The surface we are looking at belongs to a ubiquitin-like domain-containing protein from Ceratobasidiaceae. The binder covers the end of a helix, where a phenylalanine sits among charged side chains, then a loop containing alanine and proline, and part of a nearby strand.

Here is the target: MGSSGSKGTAPFQVRIRRATAADLWVQVTSRTTILEIKRKIFEDGAIPPNSQRLTWGGKVLDDDDATLESYGITTEVDVYVEFI

And here is the starting design, a helical minibinder of 93 residues: SEEEAVKFYMEVYKMSEDEARWAVSVGKKRGGEKGLYKFIYKVLSVSVKHQARQEGIDLSDEELKKAAREAFKKNPKAPLYHRFFEILDKLNQ

Folding the sequences together gives this model.
């Protein structure tokens, strides 16, 4: 079984936890930016990106241009979204 | 119209023109111009539910739909977000 070419960019799911609504699931890679996640949340959950505060492990993911891997997120995690 | 929807996103949610046009495109992909208005309704309903919860009220989707129908009958030309705020005030009575 030979390896394929896209190492380190395999897609995975991030579970988006919401206090008063059902969880959302977004497909991302480690190169996905915070803004891209916020846009996927808007598409599925109708929260405008600039009204979202994302947290992971108590850390606010506030650099829209940063990738998930820059925050150390490379596998499936739970991210909380807060409507602000 | 599409331009009214862009203005709505810019004014109510403080989006840039580019972000607003993107947000409009999300709704249009769901069903053209009718999809555009349906998605705006969803965005507003999420906002109204959030505001109500901050005031200690959990609105169901059915309660929102009922209130929206009543407000639309009362003021069919009012901007959509004013109708949702009127519904919230009415439910707090």
């Amino acid at each position: 079984m030979g390896s394929s070419g896209s190492k380190g960019t395999a897609p995975f799911q991030v579970r988006i936890r919401r206090a008063t609504a059902a969880d959302l699931w977004v497909q991302v890679t480690s190169r996905t930016t915070i803004l891209e996640i916020k846009r996927k949340i808007f598409e599925d959950g109708a929260i405008p990106p600039n009204s979202q505060r994302l947290t992971w492990g108590g850390k606010v993911l506030d650099d829209d241009d940063a990738t998930l891997e820059s925050y150390g997120i490379t596998t499936e995690v739970d991210v909380y979204v807060e409507f602000i | 119209s599409e331009e009214e929807a862009v203005k709505f996103y810019m004014e109510v949610y403080k989006m840039s023109e580019d972000e607003a046009r993107w947000a409009v495109s999300v709704g249009k992909k769901r069903g053209g111009e009718k999809g555009l208005y349906k998605f705006i309704y969803k965005v507003l309903s999420v906002s109204v539910k959030h505001q109500a919860r901050q005031e200690g009220i959990d609105l169901s989707d059915e309660e929102l739909k009922k209130a929206a129908r009543e407000a639309f009958k009362k003021n069919p030309k009012a901007p959509l977000y004013h109708r949702f705020f009127e519904i919230l005030d009415k439910l707090n009575q």

On the target, the helix presents Arg39, Phe42, Glu43 and Asp44, and the loop runs from Ala46 to Asn50, with Phe83 and Thr20 off to one side. Every structure and outcome we will see is computed, by comparing modelled interfaces, and none is measured. Each variant is built from the best design so far, the incumbent, and judged against it.

## Variant 1: K14R/M15E/F39V

In the loop after the binder's first helix, Lys14 grazes target Asn50 and Met15 rests on target Pro48. Binder Phe39, in helix 3, lies against target Phe42 and Ala46. Note that K14R/M15E/F39V is expected to weaken the complex greatly.

The binder can no longer be placed with confidence, so we have no new contacts to inspect. Charging one nonpolar contact and shrinking another could both be costly, but we cannot divide the blame among the three changes.

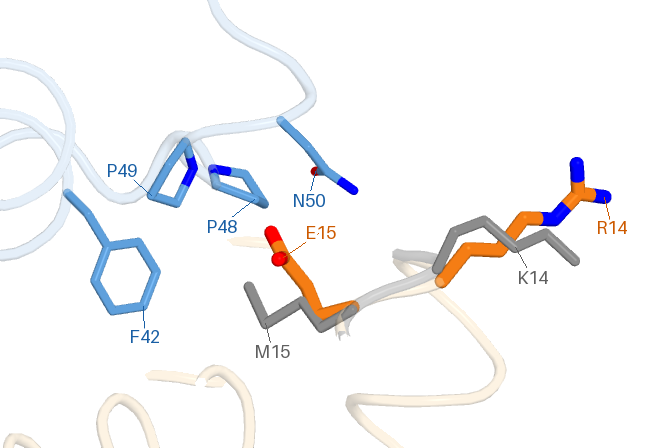
M15E and K14R with target Phe42, Pro48, Pro49 and Asn50; in the close-ups, old side chains are gray, new ones orange and target residues blue. Each close-up shows one of several predicted models, with close polar atoms joined by dashes; a bond that most other predictions lack is treated as absent in the text.

## Variant 2: W22R/E55L

Binder Trp22, in helix 2, leans on target Arg39, Phe42 and Pro49, while Glu55, in helix 3, has no lasting contact. W22R/E55L appears to improve predicted binding, and it becomes the incumbent.

The contacts do not explain this. Arg22 lies against target Arg39 despite their like charges, and Leu55 finds no partner. Binder Tyr9 and Val26 also lose target Phe42, and binder Met15 loses target Pro48.

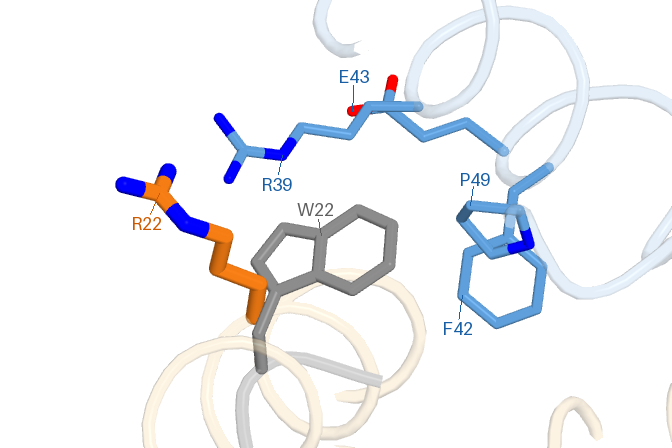
W22R with target Arg39, Phe42, Glu43 and Pro49.

## Variant 3: K14G/A71K

The binder's loop residue Lys14 only brushes target Asn50, and Ala71, in helix 4, makes no regular contact. If K14G/A71K is introduced, binding is predicted to weaken sharply.

No reliable arrangement emerges. Glycine may loosen the loop, or lysine may fit poorly in helix 4.

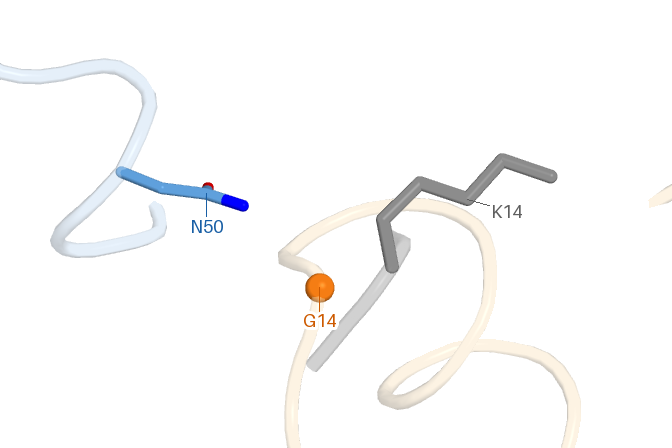
K14G, laid onto the earlier design's pose, with target Asn50.

## Variant 4: E19Y/V46Y

In the incumbent, Glu19 of helix 2 forms a salt bridge with target Arg39, and Val46 of helix 3 meets target Phe83. If E19Y/V46Y goes ahead, the incumbent is expected to remain by far the better binder.

The variant's position is uncertain. It gives up a complementary charge and puts a large ring where a compact valine sat, and either could account for the loss.

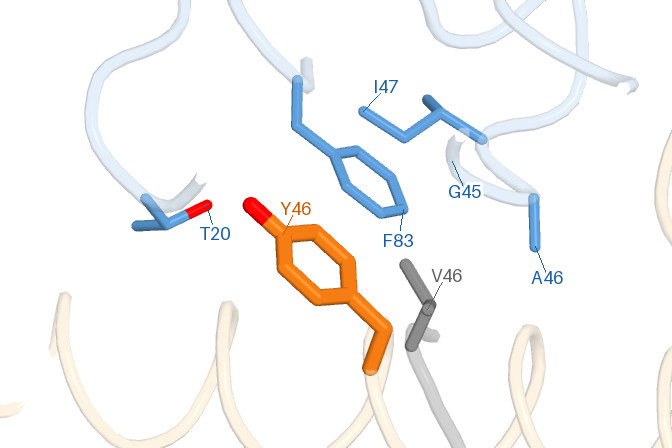
V46Y, laid onto the earlier design's pose, with target Thr20, Gly45, Ala46, Ile47 and Phe83.

## Variant 5: K14F

Now binder Lys14, with its faint touch on target Asn50, changes alone. For the binder in complex with the target, K14F is predicted to be a strongly affinity-reducing change.

The model offers no trustworthy placement, and so slight a contact hardly explains that. Perhaps this loop needs a polar, water-facing side chain to keep its shape, although even arginine was part of a losing combination.

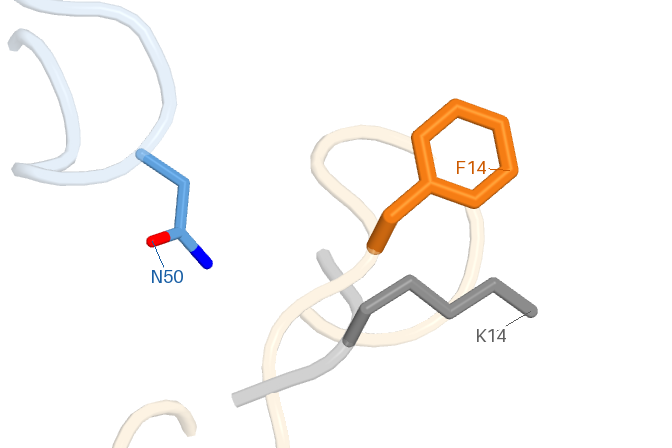
K14F with target Asn50.

## Variant 6: V43W

Binder Val43, in helix 3, nestles against target Phe42 and Ala46. Adding V43W should, by the prediction, make binding much weaker.

There is no convincing bound structure. Tryptophan is probably too bulky for a spot where the binder's helix comes close to the target.

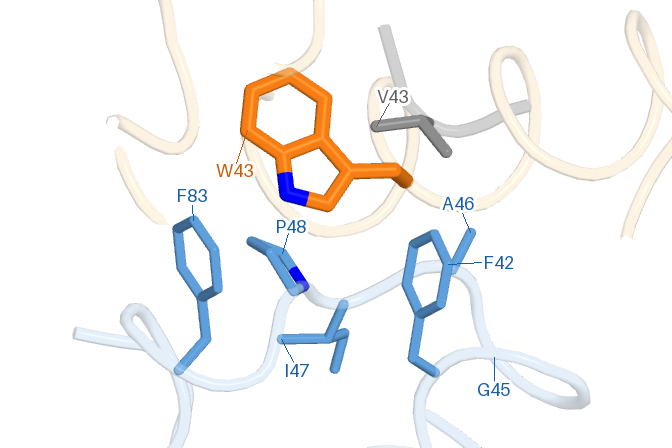
V43W with target Phe42, Gly45, Ala46, Ile47, Pro48 and Phe83.

## Variant 7: Y13F/E19T/V46F

Binder Tyr13, in helix 1, covers target Pro48 and hydrogen-bonds through its backbone to target Asn50. Binder Glu19 pairs with target Arg39, and binder Val46 meets target Phe83. Note that Y13F/E19T/V46F is expected to weaken the complex severely.

We get no dependable contacts. As in variant 4, the salt bridge goes and position 46 turns aromatic, which suggests a shared cause, though the lost tyrosine hydroxyl may also matter.

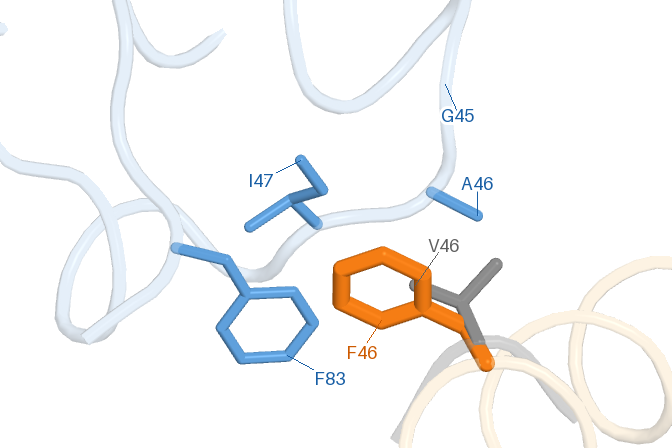
V46F, laid onto the earlier design's pose, with target Gly45, Ala46, Ile47 and Phe83.

## Variant 8: D18E/V43A/S47N

Binder Asp18, in helix 2, just reaches target Arg39. In helix 3, Val43 sits against target Phe42 and Ala46, and Ser47 skims target Phe83. D18E/V43A/S47N appears to impair predicted binding badly.

Glu18 has no lasting contact and Asn47 still only skims Phe83, while Ala43 loses Phe42 and scarcely reaches Ala46. That lost packing is the likeliest cause. Together with V43W, it suggests that position 43 needs a side chain near valine's size.

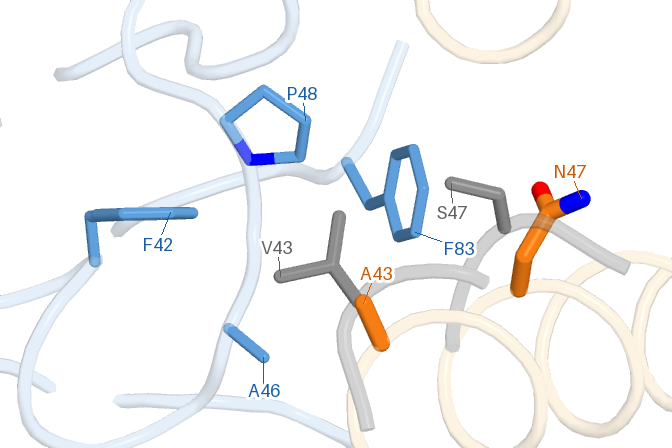
V43A and S47N with target Phe42, Ala46, Pro48 and Phe83.

## Variant 9: V26R

Binder Val26, in helix 2, rests against target Glu43. If V26R is introduced, binding is predicted to weaken greatly.

You might imagine a new salt bridge, but the model finds no secure fit. A long, charged side chain may be hard to accommodate where valine sat between the two helices.

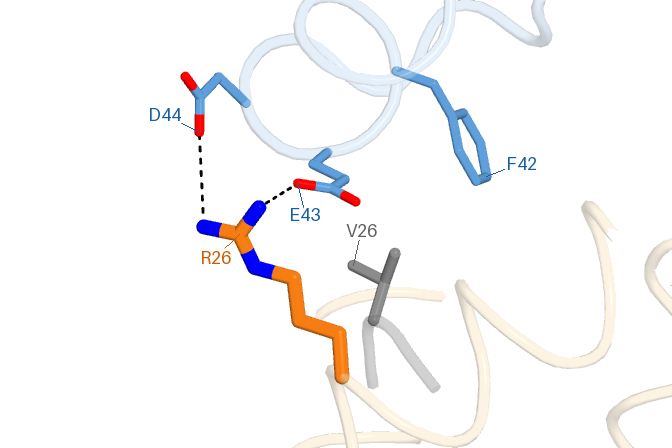
V26R with target Phe42, Glu43 and Asp44.

## Variant 10: R83G

Binder Arg83, in helix 5, has no consistent contact with the target. If R83G goes ahead, the incumbent is predicted to be outperformed, so this change is carried forward.

Gly83 makes no contact either, but binder Met15 regains target Pro48, and binder Arg53 settles against target Thr20. The effect seems indirect, perhaps a small shift among the binder's helices.

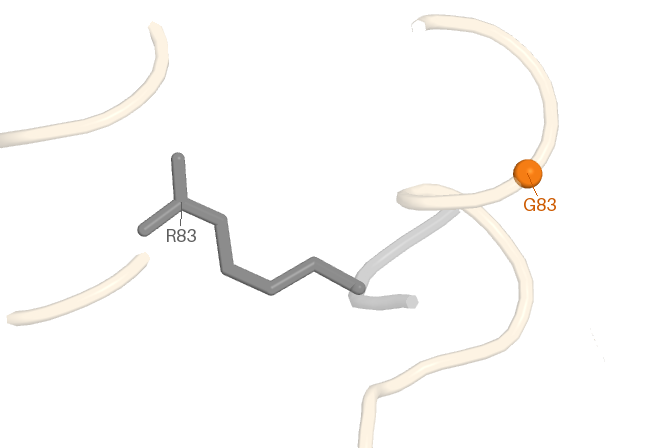
R83G, with the old binder laid onto the new pose and no target residue close enough to draw.

## Variant 11: F39A/H50N/R53F

These positions run along the binder's helix 3: Phe39 touches target Phe42 and Ala46, His50 touches target Phe83, and Arg53 touches target Thr20. For the complex, F39A/H50N/R53F is computed to be a strongly affinity-reducing change.

Where this variant would sit is unclear. Disturbing contacts along so much of the helix probably removes too much support, though no single change is isolated.

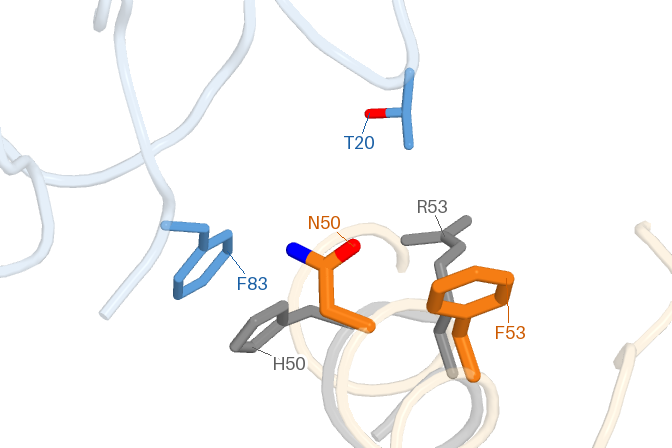
H50N and R53F, laid onto the earlier design's pose, with target Thr20 and Phe83.

## Variant 12: K28A/P79A

Neither binder Lys28, in helix 2, nor Pro79, in helix 5, keeps up a contact with the target. Adding K28A/P79A should make modelled binding weaker.

Neither alanine engages the target, so the contacts give no explanation. An effect on the binder's own fold is possible.

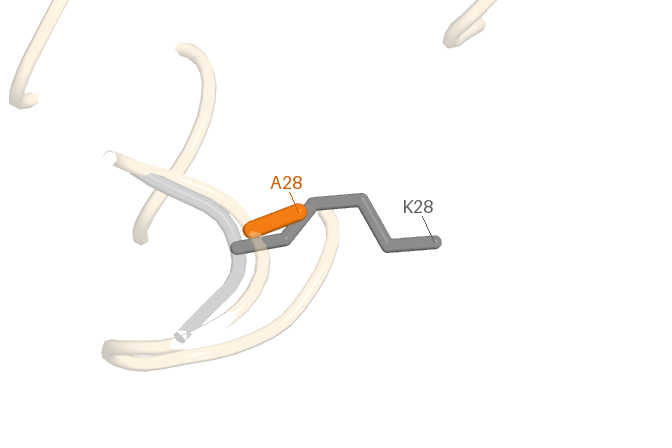
K28A, with no target residue close enough to draw.

## Variant 13: Y13S/E19L

Binder Tyr13 still covers target Pro48 and bonds through its backbone to target Asn50. Binder Glu19 has no stable partner in this incumbent. Note that Y13S/E19L is expected to weaken the complex greatly.

Ser13 keeps both contacts, and Leu19 lightly touches target Leu35 and Arg39. Serine presumably buries much less of the proline than a ring does, and losing a negative charge near Arg39 may add to the cost.

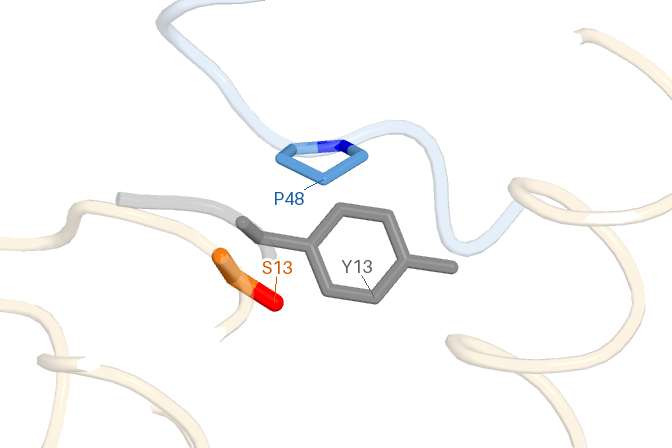
Y13S with target Pro48.

## Variant 14: A5P/R22F/F72M

Binder Arg22 lies against the like-charged target Arg39. Ala5, in helix 1, and Phe72, in helix 4, have no regular target contact. A5P/R22F/F72M appears to improve predicted binding, and it becomes the incumbent.

Phe22 spreads across target Arg39, Phe42 and Glu43, and binder Val26 recovers target Phe42. Pro5 and Met72 stay out of contact. Trading charge repulsion for aromatic packing is a plausible reason, but the three changes share the credit.

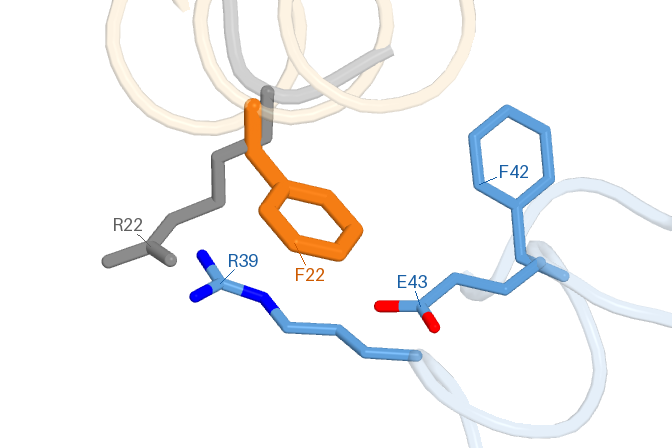
R22F with target Arg39, Phe42 and Glu43.

## Variant 15: D18E

Binder Asp18, in helix 2, now has no persistent contact. If D18E is introduced, binding is predicted to stay about the same, and the incumbent stands.

The longer Glu18 just reaches target Arg39, and binder Val43 picks up target Pro48, apparently to little effect. This hints that D18E was not the problem in variant 8, although the surrounding design has since changed.

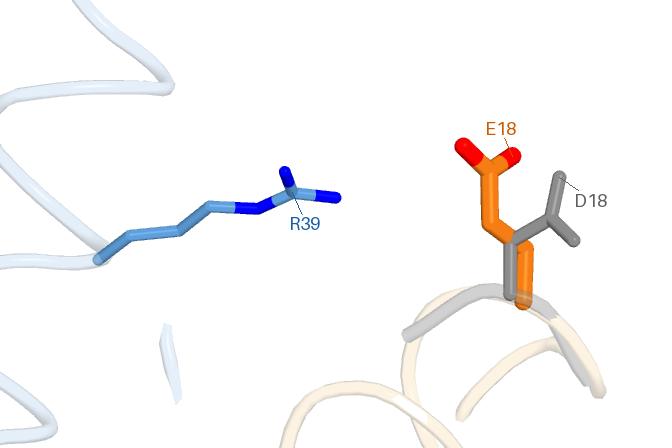
D18E with target Arg39.

## Variant 16: R30N/F39L

Binder Arg30, in helix 2, hydrogen-bonds to the backbone of target Glu43, and binder Phe39 spans target Phe42 and Ala46. If R30N/F39L goes ahead, the incumbent is expected to remain the better binder.

Asn30 loses the hydrogen bond, and Leu39 keeps Phe42 but loses Ala46, while binder Val43 gains target Pro48. Both replacements probably lack reach, and either could be responsible.

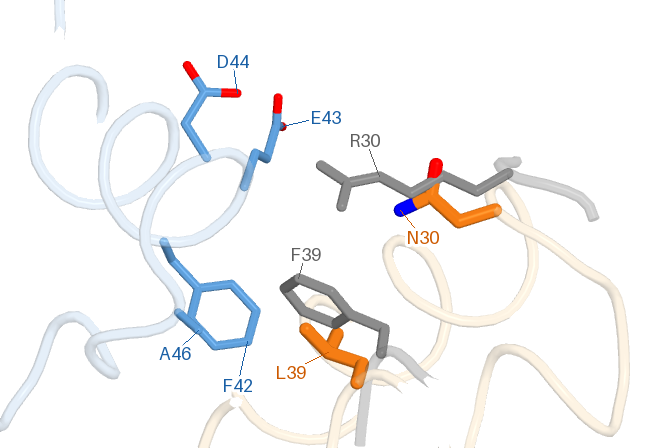
F39L and R30N with target Phe42, Glu43, Asp44 and Ala46.

## What this target wants

The best design overall is variant 14, which carries A5P/W22F/E55L/F72M/R83G relative to the start. It is predicted to bind far better than the starting design, and its interface is modelled with confidence.

Here is its sequence: SEEEPVKFYMEVYKMSEDEARFAVSVGKKRGGEKGLYKFIYKVLSVSVKHQARQLGIDLSDEELKKAAREAMKKNPKAPLYHGFFEILDKLNQ

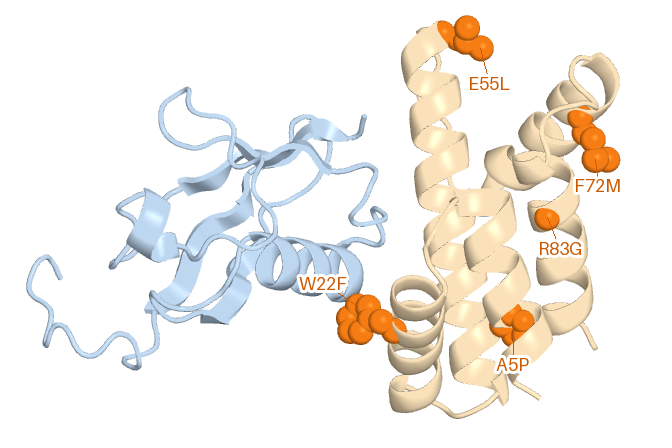
The whole final complex, with the target pale blue, the binder pale orange and side chains that differ from the start as orange spheres.

The predictions favor a nonpolar cradle around target Phe42, built from binder Met15, Phe22, Ala23, Val26, Phe39 and Val43. Rings appear to suit positions 22 and 39, while compact valines suit 26 and 43. On the flanks, binder Tyr13 and Met15 cover target Pro48, and binder Val46 and His50 meet target Phe83.

Around that patch, the favored design uses long polar side chains. Binder Glu19 pairs with target Arg39, binder Arg30 and Lys42 bond to the backbone of target Glu43 and Asp44, and binder Arg53 bonds to target Thr20.

Single changes argue most directly against tryptophan at binder position 43, arginine at 26 and phenylalanine at 14. Combined changes also caution against rings at 46, a charge at 15, losing the acid at 19, and smaller side chains at 13, 30, 39 or 43. Position 18 tolerates either acid, and glycine at binder position 83 shows that the predictions can also favor a change away from the interface.